How do you grip a surface that mixes small hydrophobic side chains, exposed backbone and charged loops? Nonpolar groups need a close fit, while polar groups need partners that make up for the water they lose. That is the problem posed by this site on UPF0235 protein CTR53_02560 from Ferrovibrio, and the binder facing it is a nanobody.

All structures and binding effects here are computed predictions, not experimental results.

Target sequence: MTADGPLPWRAVADGLRLAVRLTPKAGRDGIEGLKPTADGGVELSVKVTAVPENGKANDALLRLLAKRLKLPVSSLQLVAGTTDRHKQILIGGDPSALETALRAAFLFSKE

Starting nanobody: QVQLQESGGGLVQPGGSLRLSCAASGFTFRTLYLYWVRQAPGEGREWVSVIDYDDGSTYYADSVKGRFTIARDNVKNTLYLLMDSLKSDDTAVYYCAAVYFDEERNYISLHWGQGTQVTVSS

Residues are numbered sequentially along each chain, without an antibody numbering scheme. In the starting model, the nanobody's CDR1 and CDR2 loops gather around target K70, CDR2 also reaches the target's C-terminal tail, and CDR3 lies across target L71 and the helix carrying A97. Each variant is compared with the baseline, meaning the best design so far.

## Variant 1: Y107N

Y107N makes no appreciable difference to the calculation, and the baseline stays. The CDR3 tyrosine rests against target G93 and D94, whereas asparagine hydrogen-bonds to the backbone of target G92. Elsewhere, binder R30 and N106 lose their hydrogen bonds to the target backbone, so gains and losses may cancel.

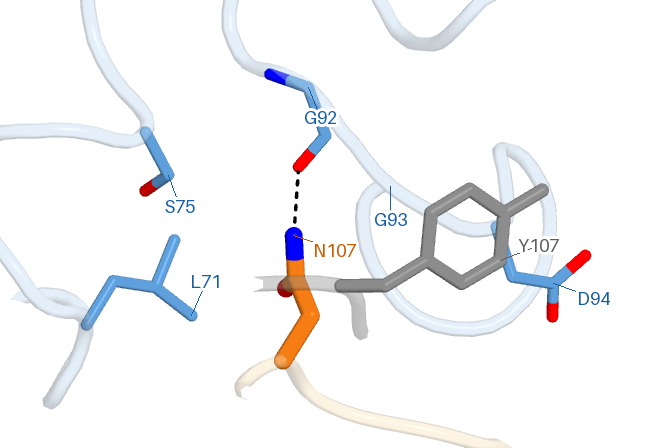
Y107N near target G92, G93 and D94, with the old side chain in gray, the new one in orange and target residues in blue. Each close-up shows one of several predicted models, with close polar atoms joined by dashes; the text follows the consensus of the predictions, so the two can differ.

## Variant 2: L32E+Y33M

With L32E+Y33M, the modelled interface deteriorates. In the baseline's CDR1, L32 touches target K70 and makes a backbone hydrogen bond to it, while Y33 covers target A101 and A104. The variant cannot be placed reliably, so its contacts are unknown, and neither mutation can be blamed alone.

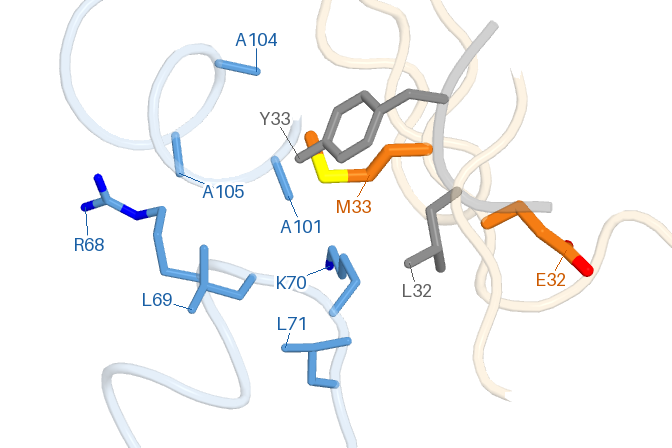
L32E+Y33M beside target K70, A101 and A104.

## Variant 3: I108V

I108V is favored by the calculation and becomes the baseline. Both side chains nestle from CDR3 against target L71, A97 and L98. Valine keeps the backbone-to-backbone hydrogen bond with target D94 and adds another with G92. Binder Y33 also reaches target K70, and binder F101 reaches target S75. Trimming a carbon plausibly lets the loop settle closer while preserving its hydrophobic contact.

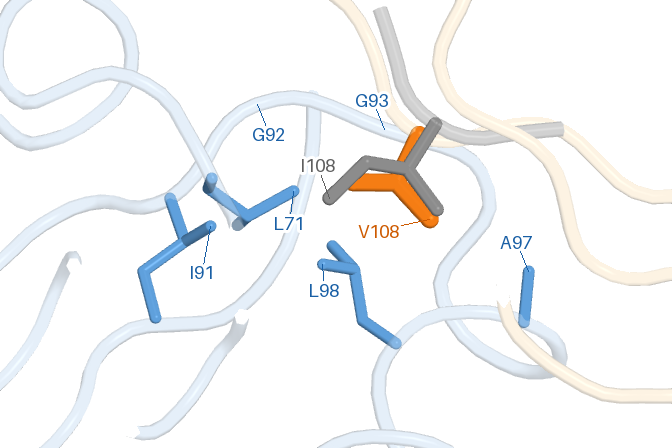
I108V among target L71, G92, A97 and L98.

## Variant 4: V108T

The calculation strongly disfavors V108T. No dependable pose emerges to compare with valine's. Threonine has nearly the same shape but replaces a methyl with a hydroxyl, which is probably costly to bury against target L71, A97 and L98.

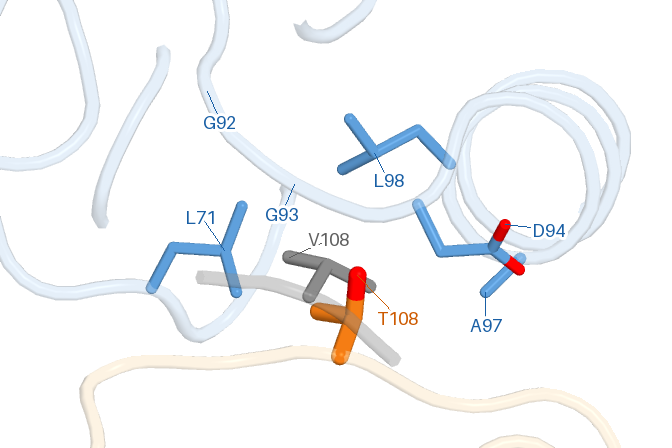
V108T with target L71, G92, D94, A97 and L98.

## Variant 5: Y59W+Y107H

The modelled interface improves with Y59W+Y107H, and both mutations join the baseline. In CDR2, Y59 lies against target F108 and S109, while tryptophan spans F108 and the helix residue A104. In CDR3, histidine touches target G92 and G93 just as tyrosine does. The changed contacts point toward position 59, though a paired mutation cannot settle the credit.

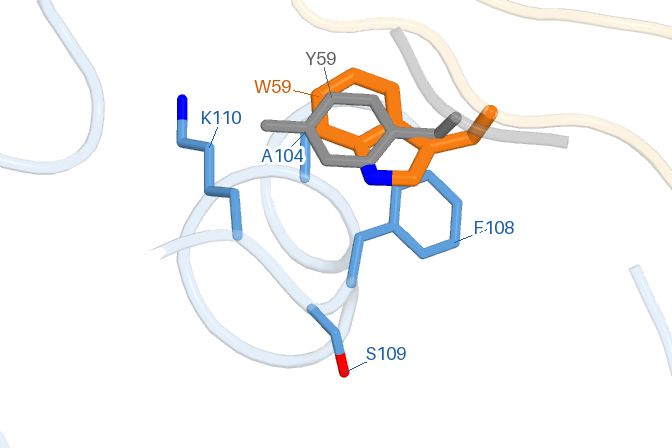
Y59W beside target A104, F108 and S109.

## Variant 6: H107Y

Reverting with H107Y leaves the prediction essentially level, so histidine stays. Either ring lies against target G92 and G93, and losing the contact between binder W47 and target M1 has no evident cost. Histidine therefore seems unnecessary for the preceding gain.

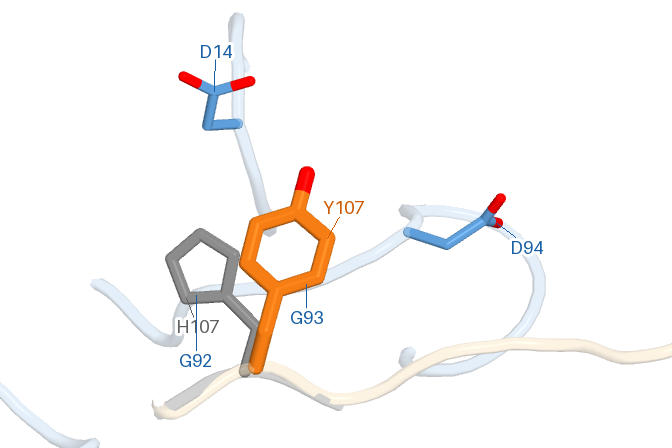
H107Y over target G92, G93 and D94.

## Variant 7: W59Y

The other reversion, W59Y, is disfavored, which identifies tryptophan as the useful half of the pair. Tyrosine still touches target A104 and F108 and adds S109 and K110, while binder K65 gains a salt bridge to target E111. The contacts alone do not explain the drop. Perhaps the larger indole ring covers the nonpolar patch more effectively.

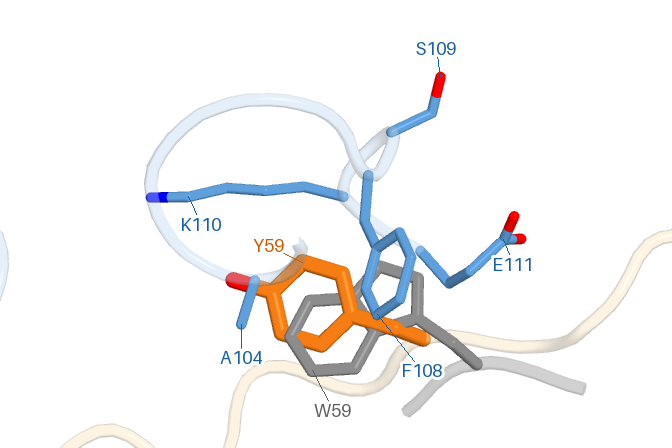
W59Y with target A104, F108, S109, K110 and E111.

## Variant 8: V99L+H107Y

Under V99L+H107Y, the modelled interface deteriorates sharply. CDR3's V99 sits against target A97 and T100, whereas leucine meets A97 and A101, and binder Y33 loses its own contact with A101. The ring at binder position 107 slides from target G92 and G93 to G93 and D94.

Since H107Y alone is neutral, V99L is the likelier cause. Its longer side chain may disturb how the nanobody sits on the helix.

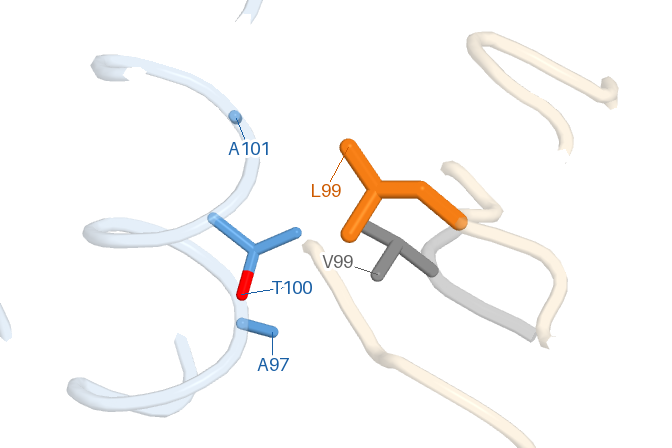
V99L facing target A97, T100 and A101.

## Variant 9: D52E

D52E is disfavored by the calculation. Glutamate preserves this CDR2 position's salt bridge to target K70 and also presses against the lysine, but binder L32 loses both its packing and its backbone hydrogen bond there. The charge is unchanged, so the extra length seems to upset the arrangement around K70.

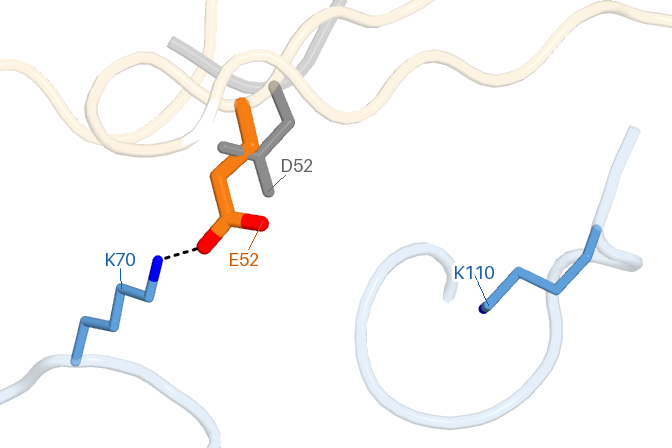
D52E near target K70 and K110.

## Variant 10: D55G

Introducing D55G makes the modelled interface worse. The CDR2 aspartate forms a salt bridge with target K110, while glycine makes no consistent contact. Binder L32's backbone hydrogen bond to target K70 also disappears. The lost charge pair and a more flexible loop could both contribute.

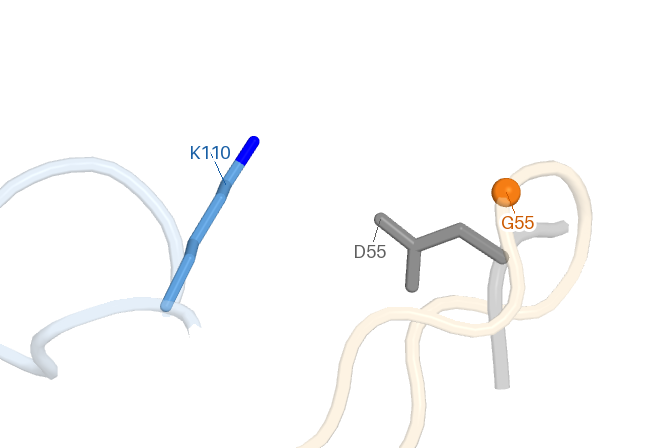
D55G beside target K110.

## Variant 11: F101Y

F101Y is neither favored nor disfavored, and phenylalanine remains. The new CDR3 ring still lies on target L71 and P72, though it no longer reaches S75. An added hydroxyl appears tolerable when the aromatic face is preserved.

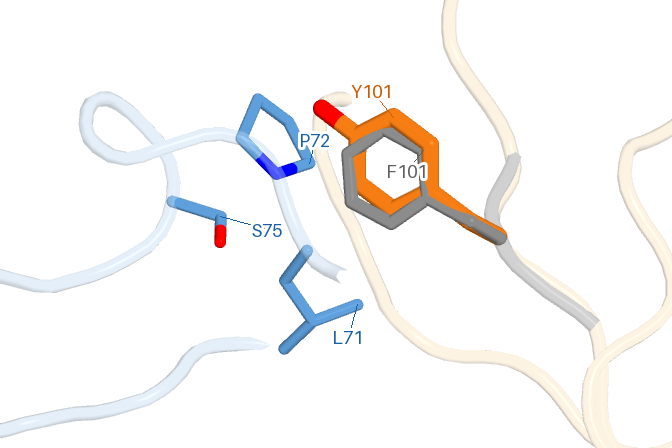
F101Y with target L71, P72 and S75.

## Variant 12: V108N

V108N is heavily disfavored. The nanobody shifts, and asparagine retains only the contact with target L71, giving up A97, L98 and the backbone hydrogen bonds to G92 and D94. Binder V99 also leaves target A97. As with threonine, a small polar side chain seems poorly suited to this hydrophobic patch.

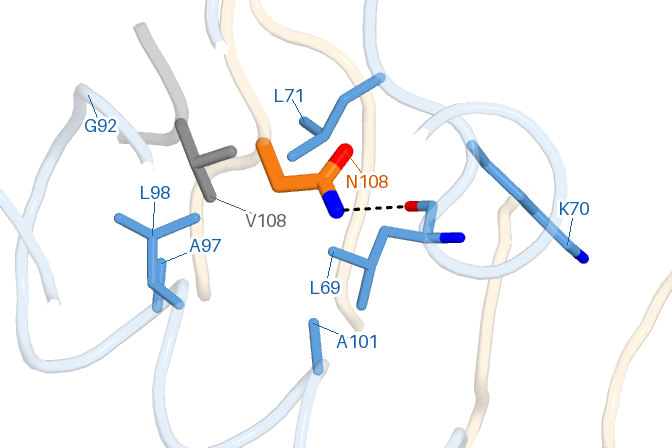
V108N among target L71, G92, A97 and L98.

## Variant 13: S57F+N106H

The calculation disfavors S57F+N106H. In CDR2, serine only grazes target K110, while phenylalanine leans on S109 and K110. In CDR3, asparagine hydrogen-bonds to the backbone of target S74 and touches S75, whereas histidine bonds to S74 and touches P72.

Nearby, binder V99, F101 and H107 lose contact with target A97, S75 and G92, respectively. That loosening of CDR3 may outweigh the gains, but it cannot be assigned to either mutation.

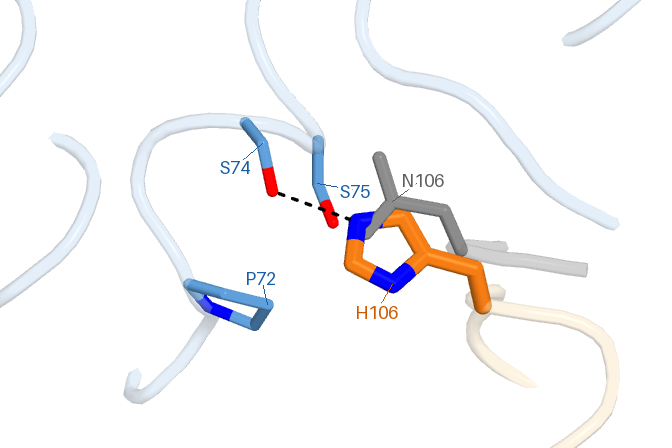
N106H beside target P72, S74 and S75.

## Variant 14: S57G

With S57G, the modelled interface holds steady, and the baseline keeps serine. Both residues merely brush target K110, suggesting that the serine side chain contributes little in this setting.

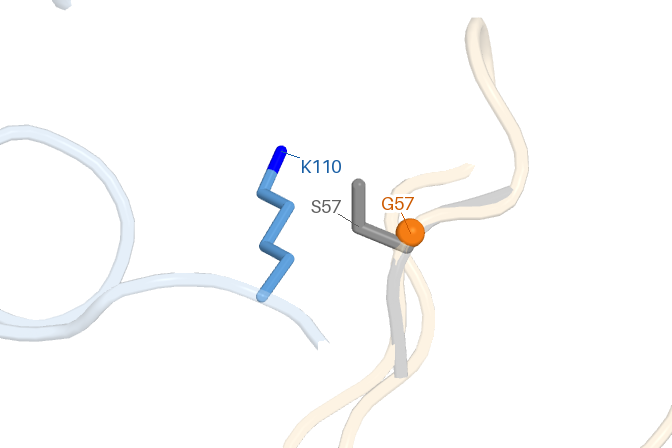
S57G near target K110.

## Variant 15: V108Y

V108Y comes out about even with the baseline and is not carried forward. Tyrosine keeps the packing against target L71, A97 and L98, extends to A101 and hydrogen-bonds to the backbone of L69. The nanobody moves, and valine's backbone bonds to target G92 and D94 are lost.

The site can evidently accommodate a larger residue. What valine and tyrosine seem to share is enough nonpolar surface to cover the patch.

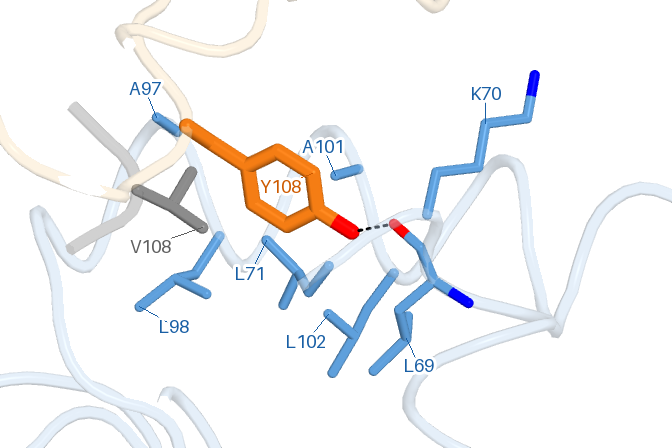
V108Y among target L69, L71, A97, L98 and A101.

## Variant 16: S109W

The modelled interface deteriorates with S109W. This CDR3 serine skims target D94 and A97, and tryptophan, for all its size, only skims A97. Binder Y35 and W47 gain contacts with target T100, but binder V99 and F101 lose target A97 and S75, respectively. The bulk may displace its neighbors while adding little of its own.

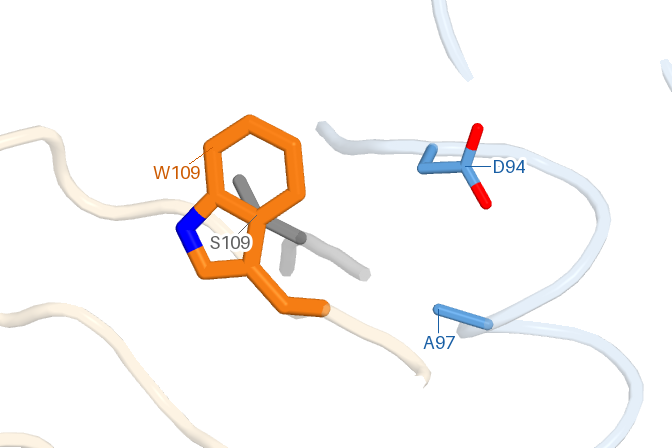
S109W near target D94 and A97.

## Variant 17: D52Q

D52Q is disfavored. Neutral glutamine touches target K70 but cannot keep the salt bridge, and binder L32 again loses its backbone hydrogen bond to that lysine. Taken with D52E, this suggests that the position suits a side chain that is both short and acidic.

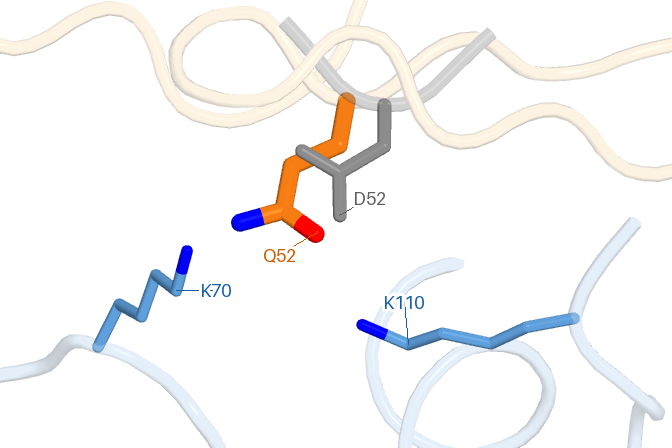
D52Q with target K70 and K110.

## Variant 18: F101I

F101I brings a large deterioration in the modelled interface. Isoleucine still meets target L71 and P72 but loses S75. Binder N106 also lets go of target S74 and S75, moving onto P72, and binder L32 loses its hydrogen bond to target K70. Tyrosine gives up S75 without penalty, so the likelier problem is replacing a flat ring with a branched side chain.

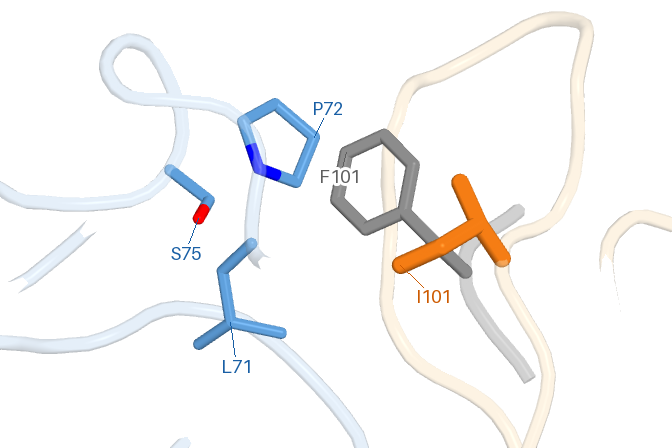
F101I beside target L71, P72 and S75.

## Variant 19: L110D

L110D is strongly favored by the calculation and becomes the baseline. The CDR3 leucine simply touches target A97. Aspartate keeps that contact and hydrogen-bonds to target S96 and the backbone of A97. In the nanobody framework, R45 gains a backbone-to-backbone hydrogen bond with target M1, while W47 meets target E99 and hydrogen-bonds to T100.

Target S96 and A97 begin a helix, where free backbone NH groups often welcome a carboxylate. This capping effect, together with the framework contacts, may outweigh repulsion from nearby target D94.

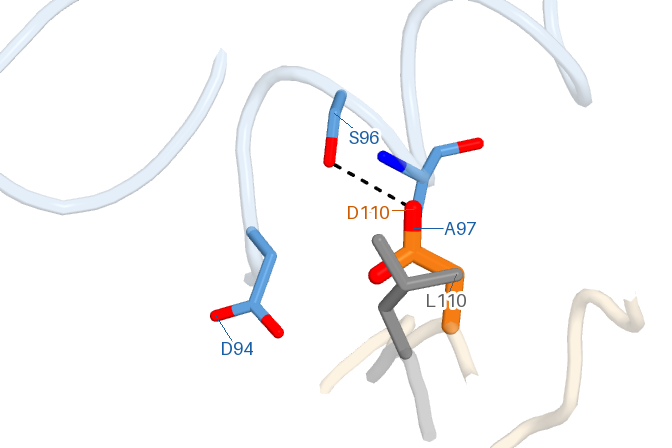
L110D with target D94, S96 and A97.

## What this target wants

The best design of the series carries Y59W+Y107H+I108V+L110D, and its confidently modelled interface is strongly favored over the starting one.

Final nanobody: QVQLQESGGGLVQPGGSLRLSCAASGFTFRTLYLYWVRQAPGEGREWVSVIDYDDGSTWYADSVKGRFTIARDNVKNTLYLLMDSLKSDDTAVYYCAAVYFDEERNHVSDHWGQGTQVTVSS

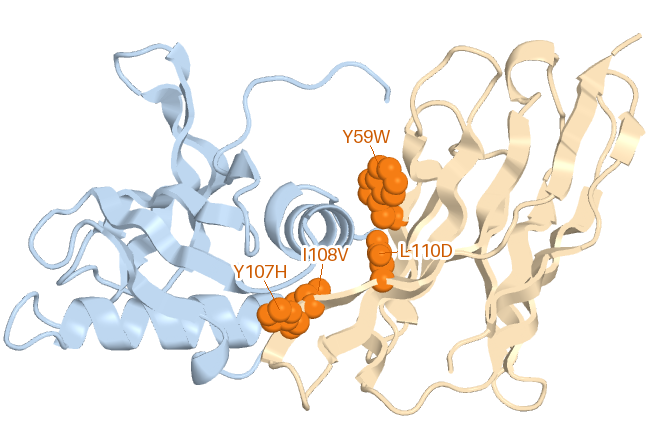
The final complex, with the target in pale blue, the nanobody in pale orange and the side chains that differ from the start as orange spheres.

The predictions favor a CDR3 that combines hydrophobic packing with hydrogen bonds to the target's backbone. Binder position 108 wants nonpolar surface against target L71, A97 and L98, with valine ahead of isoleucine and tyrosine matching valine in a shifted pose. Position 101 prefers an aromatic ring over target L71 and P72, and position 99 appears better with valine than leucine. At position 110, aspartate is much preferred to leucine at the start of the target helix.

In CDR2, the calculation favors aspartate at 52, which joins binder D54 around target K70, and tryptophan at 59 against target F108. Aspartate also beats glycine at 55, although its salt bridge to target K110 is absent from the final model. Binder position 107 is permissive, and 57 tolerates glycine.

The clearest things to avoid, by these predictions, are small polar residues at binder position 108 and isoleucine at 101. Lengthening the side chain at 52 or probably 99, adding tryptophan at 109, and the pairs L32E+Y33M and S57F+N106H are also disfavored.